Q: What is the target?

A: A DUF2255 family protein from Microbacteriaceae. All structures and binding effects discussed here are computed predictions, not measurements.

Q: Here is the target sequence: MSTWNPDDLSALERAREVRVAGRRADGTLRPLVTIWDVVVDGAVYVRSARGAEGGWYRGVLAGTGGALEWDGTPRDVVYASDSSADEAVDAAYFAKYGDTSSSRTMIAPGAVATTLRVDPA

And the starting minibinder, of 89 residues: MSKELEKKLEKLFKAIDEFFGDEDHGYITVYGAPLIEVGKQYRKGELTAEEAAKKLKEISKELAEDSKRVYKAFEKYLKKKPELLKLLQ

This is the structural model for those sequences.
Amino acid sequence: MSTWNPDDLSALERAREVRVAGRRADGTLRPLVTIWDVVVDGAVYVRSARGAEGGWYRGVLAGTGGALEWDGTPRDVVYASDSSADEAVDAAYFAKYGDTSSSRTMIAPGAVATTLRVDPA
Amino acid sequence: MSKELEKKLEKLFKAIDEFFGDEDHGYITVYGAPLIEVGKQYRKGELTAEEAAKKLKEISKELAEDSKRVYKAFEKYLKKKPELLKLLQ
């Protein structure tokens, strides 16, 4: 599995918002959706604030790969379910975004169940 | 429980769902998800109208601090419905 180069990882760690999209079977991208991301031990993680009902999350699971955008240019990535670091990912959301209703949503069971690791394609 | 408050809340939750609810249009579900959740709880009978209104004000204050851009956009969306905006303030 590919790893992030250090400059991209630093940018992803600093970005307050990123945009995600799944790729359809015909190769087109779904619309980009603004979400949050966290970096844990050199890996990038995302969750759906609406849990499994999230349209972008369903779109990512329905296809193969997709895009992540943090600097104006979408880059090809792969998304994989990954529950191996949930406690550290929870902590990273609070560290990055503070303790608010939105960050508490990100650590609620519905969002936790949607945890995806994001790697370069 | 005020019937007028209930009517305003139902209109406000519809506006919240319309503004924040369609992820395919690419904008801001992470900030709107707590507001949408209050609406779900209210419709299920888990919150009274007074409890729902209190939660909406608290979450809206947090949103204004978290992202002035998103709060201003939602505030602008509600300008044609000033009685609903008062529920968030």
């Amino acid at each position: 599995m590919s790893t992030w180069n250090p400059d991209d990882l630093s940018a992803l760690e600093r970005a307050r918002e990123v945009r995600v999209a799944g790729r359809r079977a015909d190769g087109t991208l779904r619309p980009l959706v603004t979400i949050w991301d966290v970096v844990v031990d050199g890996a990038v993680y995302v969750r759906s604030a609406r849990g499994a009902e999230g349209g972008w999350y369903r779109g990512v699971l329905a296809g193969t790969g997709g895009a992540l955008e943090w600097d104006g240019t979408p880059r090809d990535v792969v998304y994989a379910s990954d529950s191996s670091a949930d406690e550290a990912v929870d902590a990273a959301y609070f560290a990055k975004y503070g303790d608010t209703s939105s960050s508490r949503t990100m650590i609620a069971p519905g969002a936790v169940a949607t945890t995806l690791r994001v790697d370069p394609a | 429980m005020s019937k007028e408050l209930e009517k305003k809340l139902e209109k406000l939750f519809k506006a919240i769902d319309e503004f924040f609810g369609d992820e395919d249009h690419g904008y801001i579900t992470v900030y709107g998800a707590p507001l949408i959740e209050v609406g779900k709880q209210y419709r299920k009978g888990e919150l009274t109208a007074e409890e729902a209104a209190k939660k909406l004000k608290e979450i809206s204050k947090e949103l204004a601090e978290d992202s002035k851009r998103v709060y201003k956009a939602f505030e602008k969306y509600l300008k044609k419905k000033p009685e609903l905006l008062k529920l968030l303030q």

Where do they meet?

A: The site spans the target's V33–I35 strand, loop residues including E17, W36, A49 and R50, and helical patches around W56 and S101. The binder covers it mainly with the loop after helix 1, supported by its own P34, E62 and R69.

Q: Predict the outcome of the binder mutations Y31R/P34T on complex formation.

A: Complex formation is predicted to be strongly disfavoured. Loop residue Y31 hydrogen-bonds to target E17 and W36. Arginine still rests on W36 but bonds to target T100 and S102 instead. In helix 2, T34 trades proline's packing on target S102 for a hydrogen bond. The binder shifts, and its V30 loses a backbone bond to that serine. The start remains the baseline.

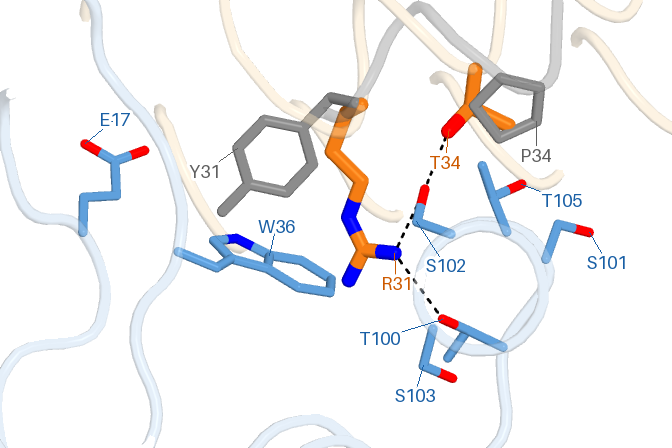
Y31R/P34T near target E17, W36 and S102, with old side chains gray, new ones orange and target residues blue. These views use one predicted model apiece and draw its polar contacts as dashes; the text goes by what most predictions agree on, which may be fewer bonds.

Q: Give a verdict on T29V/V30P/Y71F: tighter, looser, or same binding?

A: Looser, by prediction. In the loop, V29 gains packing on target A49, but P30 loses valine's contacts with target A49 and M106, perhaps the greater cost. Position 71, in helix 4, has no steady target contact either way.

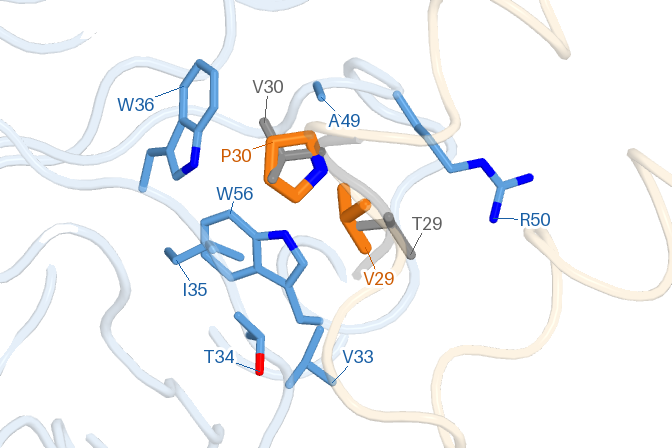
V30P and T29V near target W36 and A49.

Q: Would D24Y/D66L tighten or loosen the grip on the target?

A: Tighten it, in the model. Both aspartates only graze the target. Y24, in the loop, lies against target P31, V33 and G55 and hydrogen-bonds to the backbone of G55 and W56. L66, in helix 3, packs against target W36 and T100. Larger, uncharged side chains probably suit these patches, though neither mutation is tested alone. This mutant becomes the baseline.

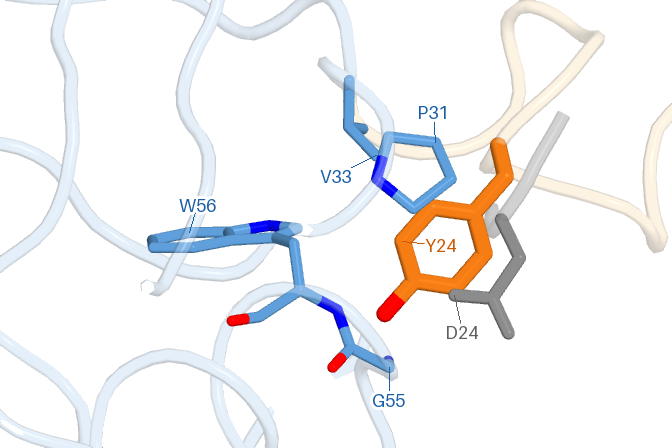
D24Y near target P31, V33, G55 and W56.

Q: For binding, is T29E/A33T an upgrade or a downgrade?

A: A large predicted downgrade. In the baseline, loop residue T29 touches target I35, and A33 in helix 2 sits against target A49. The mutant cannot be placed reliably, so the cause is unclear.

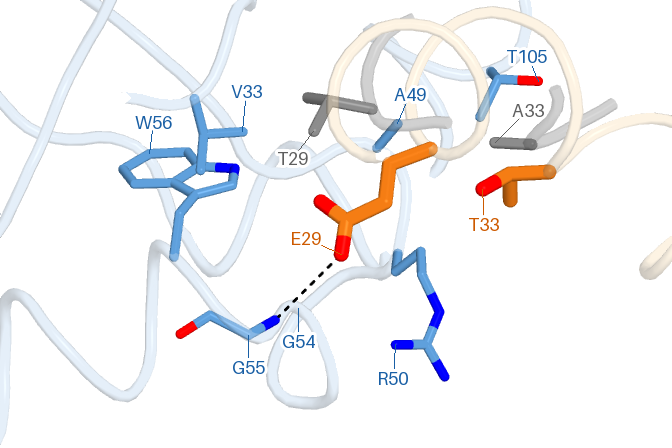
T29E/A33T near target A49, R50 and W56.

Q: Does E23P/V30F/I59L make this a weaker binder?

A: Yes, it is predicted to be much weaker, with no dependable binding pose. E23 normally hydrogen-bonds to the backbone of target G55 and W56, which proline's side chain cannot do. But V30, against target W36, and I59 in helix 3, against target S101, also change and could share the blame.

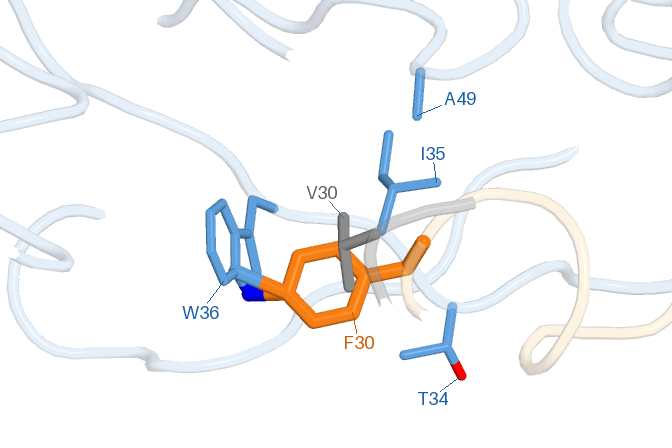
V30F near target I35, W36 and A49.

Q: Would you expect E18K/I36F/K81E to destabilise the complex?

A: Yes, severe destabilisation is expected, and the placement becomes uncertain. E18 in helix 1, I36 in helix 2 and K81 in a late loop have no steady target partners, so the contacts don't explain it.

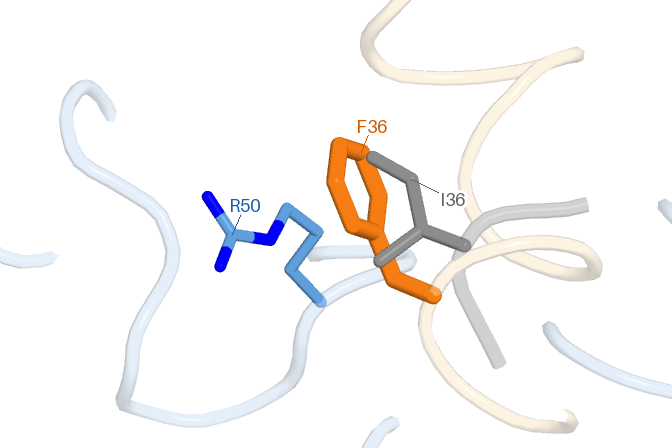
I36F shown with target R50.

Q: What does I28S/T29E do to complex formation?

A: It is predicted to leave it about the same. Loop residue I28 only brushes target R50, whereas serine hydrogen-bonds to the backbone of target T34. E29 leaves target I35, bonds to target S48 and W56, and packs against A49 and R50. Losses elsewhere may offset this, including Y24's bond to target G55 and I59's packing on target S101. The baseline stays.

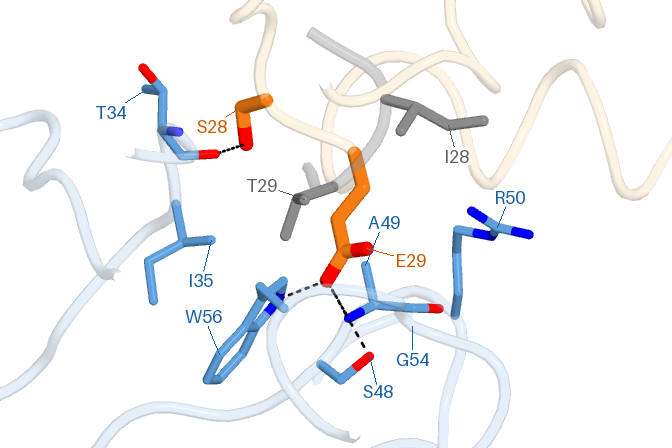
I28S/T29E near target T34, S48, R50 and W56.

Q: Your verdict on K55E/E58K: tighter, looser, or the same?

A: Far looser, as computed, with no trustworthy pose. Neither helix 3 residue steadily touches the target in the baseline, so direct contacts leave the cost of this charge swap unexplained.

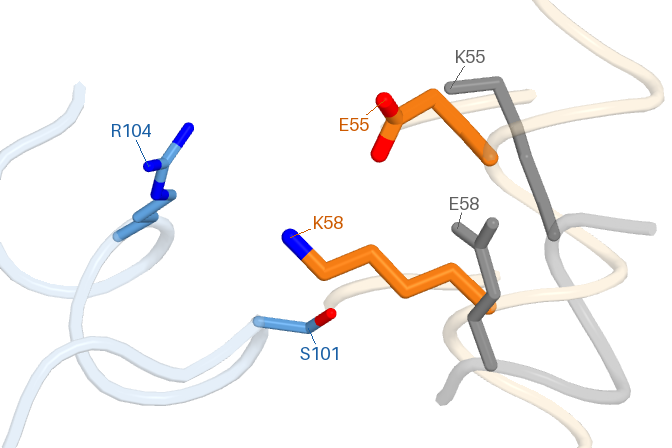
K55E/E58K shown with target S101 and R104.

Q: Would T29E/A33T/I36F tighten or loosen the grip?

A: Loosen it greatly, the prediction says. This again replaces the residues lying against target I35 and A49, and no clear binding arrangement emerges. Adding phenylalanine at binder position 36, previously out of steady contact, doesn't rescue the pair.

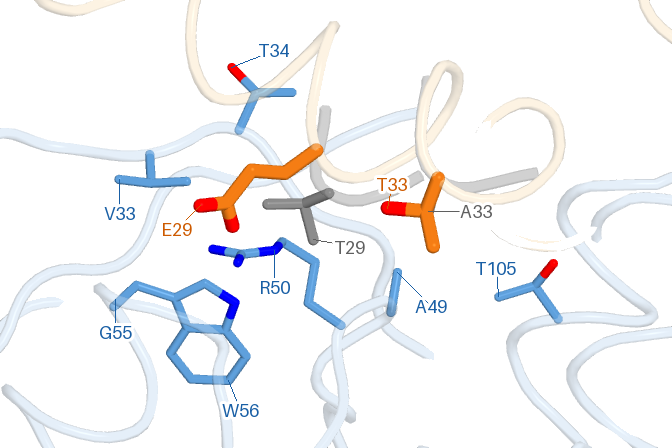
T29E and A33T near target A49, R50 and T105.

Q: Is Y31F/R69N an upgrade or a downgrade?

A: A steep downgrade in predicted binding. F31 keeps a ring against target W36 but lacks the hydroxyl that bonds to target E17 and W36. In helix 4, N69 loses arginine's salt bridge to that same E17. The binder's L66 also comes away from target W36. Polar recognition of E17 seems important, though the two mutations' shares can't be separated.

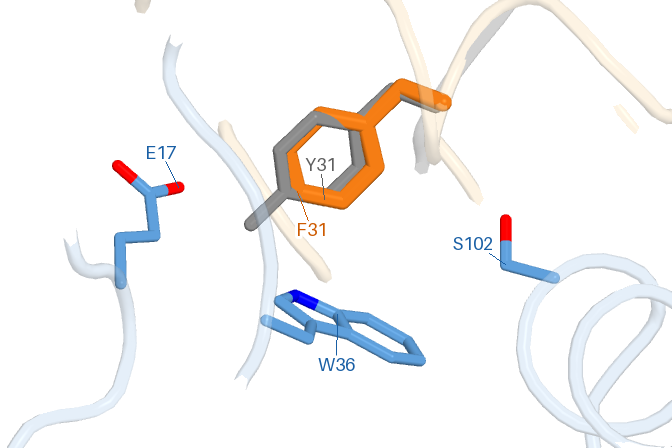
Y31F near target E17, W36 and S102.

Q: Does E18K/T29E/A33T weaken binding?

A: Yes, modelled binding is far weaker, and the pose is unresolved. E18 has no steady target contact. The recurring T29E/A33T pair looks poorly tolerated on this baseline.

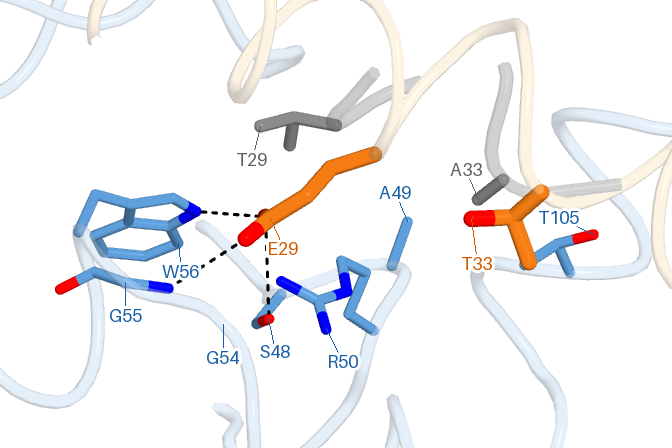
T29E and A33T near target S48, A49 and W56.

Q: Would you expect I28S/A33T/L35Y to destabilise the complex?

A: No, the complex is predicted to be stabilised. S28 again bonds to the backbone of target T34. T33 keeps alanine's contact with target A49 and also reaches target T105, while the binder's T29 now leans on target R50. Position 35, in helix 2, has no steady contact before or after. Serine may anchor the loop in a way that accommodates threonine, but no mutation is isolated. All three join the baseline.

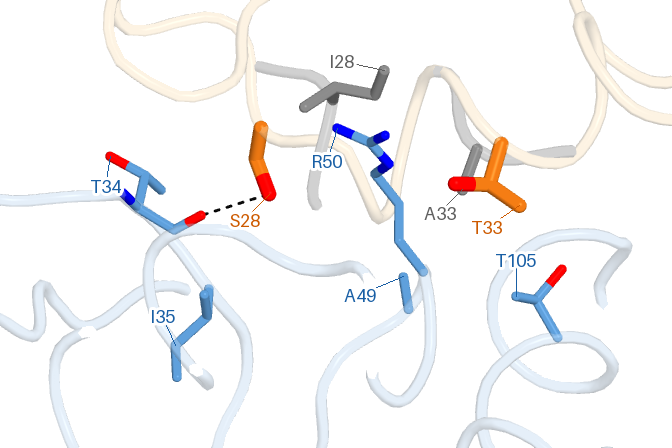
I28S and A33T near target T34, A49 and T105.

Q: Predict the outcome of T29E/L63N/K81E on complex formation.

A: Complex formation is predicted to be favoured. E29 keeps threonine's packing on target R50, adds target A49, and hydrogen-bonds to the A49 backbone and target W56. N63, in helix 3, merely skims target S102, and E81 has no steady partner. Glutamate's longer polar reach plausibly helps. E29 and T33 now coexist, so their effect apparently depends on their surroundings, possibly S28. This mutant becomes the baseline.

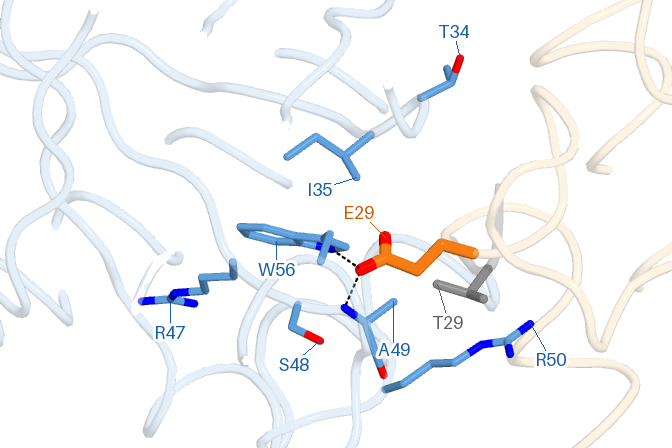
T29E near target A49, R50 and W56.

Q: Tighter, looser, or the same for V30F/E58T?

A: Much looser, by prediction. F30 retains valine's contacts with target W36 and M106 and adds target I35 and A49, while E29 gains a salt bridge to target R50. However, T33 loses target A49, and position 58 loses a faint contact with target R104. The ring may crowd its neighbours; added contacts need not mean a better fit.

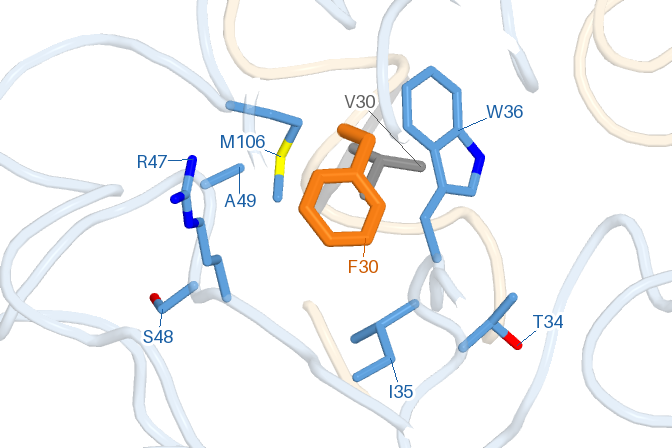
V30F near target I35, W36, A49 and M106.

Q: Would G21E/G26T/I59S tighten or loosen the grip?

A: Loosen it sharply in the model, leaving no convincing pose. G21, in helix 1, bonds through its backbone to target R50, while G26 and I59 lightly touch target T34 and S101, respectively. The glycines may allow backbone shapes that the loop needs.

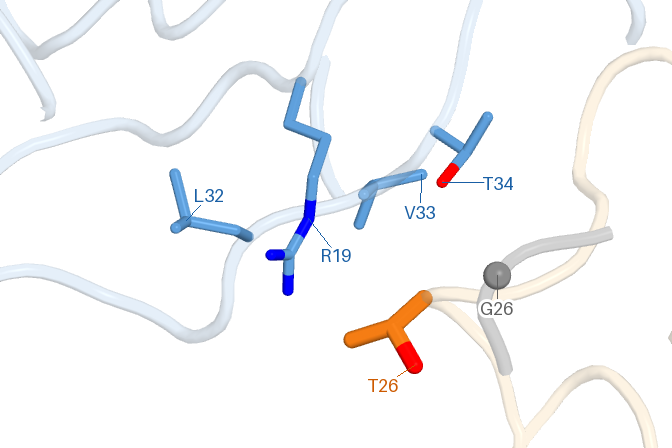
G26T near target L32, V33 and T34.

Q: Is E23K/Y24F/E62I an upgrade or a downgrade?

A: A major computed downgrade, without a reliable placement. Lysine cannot accept E23's hydrogen bonds from the target backbone at G55 and W56. Isoleucine likewise cannot make the bonds from E62, in helix 3, to target S101. These losses seem likelier causes than Y24F, which keeps the ring used against target P31 and V33.

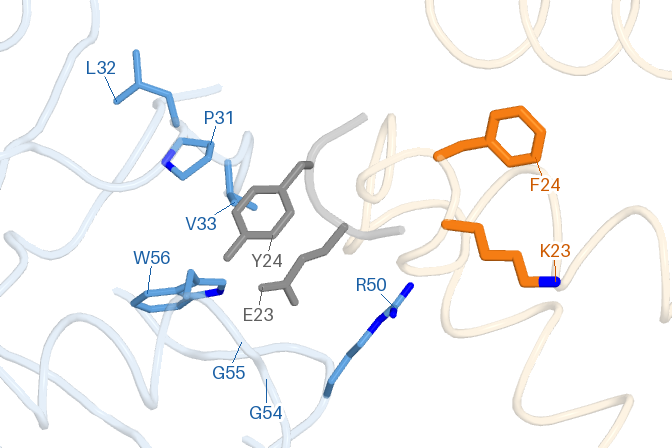
E23K and Y24F, laid onto the earlier design's pose, near target P31, V33, G55 and W56.

Q: Does Y24M/V30L/E58V make this a weaker binder?

A: Yes, far weaker binding is predicted. M24 gives up tyrosine's packing on target P31 and V33, L30 trades target M106 for I35, and V58 has no steady contact. The binder's F20 and G21 also lose their backbone bonds to target R50, suggesting that the loop sits less well.

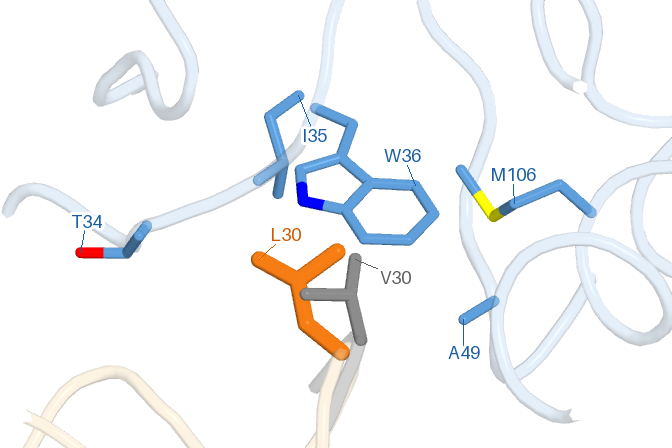
V30L near target I35, W36 and M106.

Q: Which design comes out best?

A: The one carrying D24Y/I28S/T29E/A33T/L35Y/L63N/D66L/K81E. It is predicted to bind far better than the start, with a confidently modelled interface.

Its sequence is: MSKELEKKLEKLFKAIDEFFGDEYHGYSEVYGTPYIEVGKQYRKGELTAEEAAKKLKEISKENAELSKRVYKAFEKYLKKEPELLKLLQ

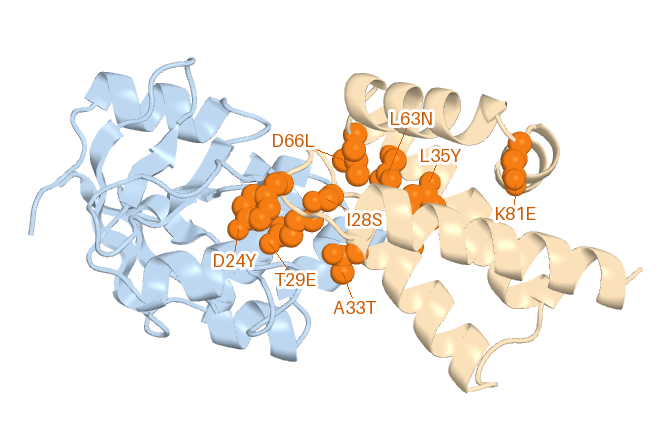
The final complex, with the target pale blue, the binder pale orange and side chains that differ from the start as orange spheres.

Q: What does this target want from a binder?

A: The predictions favour a closely fitted loop with polar anchors: E23 for the target backbone at G55 and W56, and Y31, supported by R69, for target E17. From helix 3, E62 bonds to target S101. For packing, they favour an aromatic Y24 over target P31 and V33, compact V30 and nonpolar L66 against target W36, and P34 beside target S101 and S102. E29 and T33 fit around target A49, but together are favoured only in a design that also carries S28 and other mutations.

Mutants that replace V30, strip the polar anchors or replace G21 and G26 all fare worse in the predictions, so those changes look best avoided, although each comes bundled with other mutations.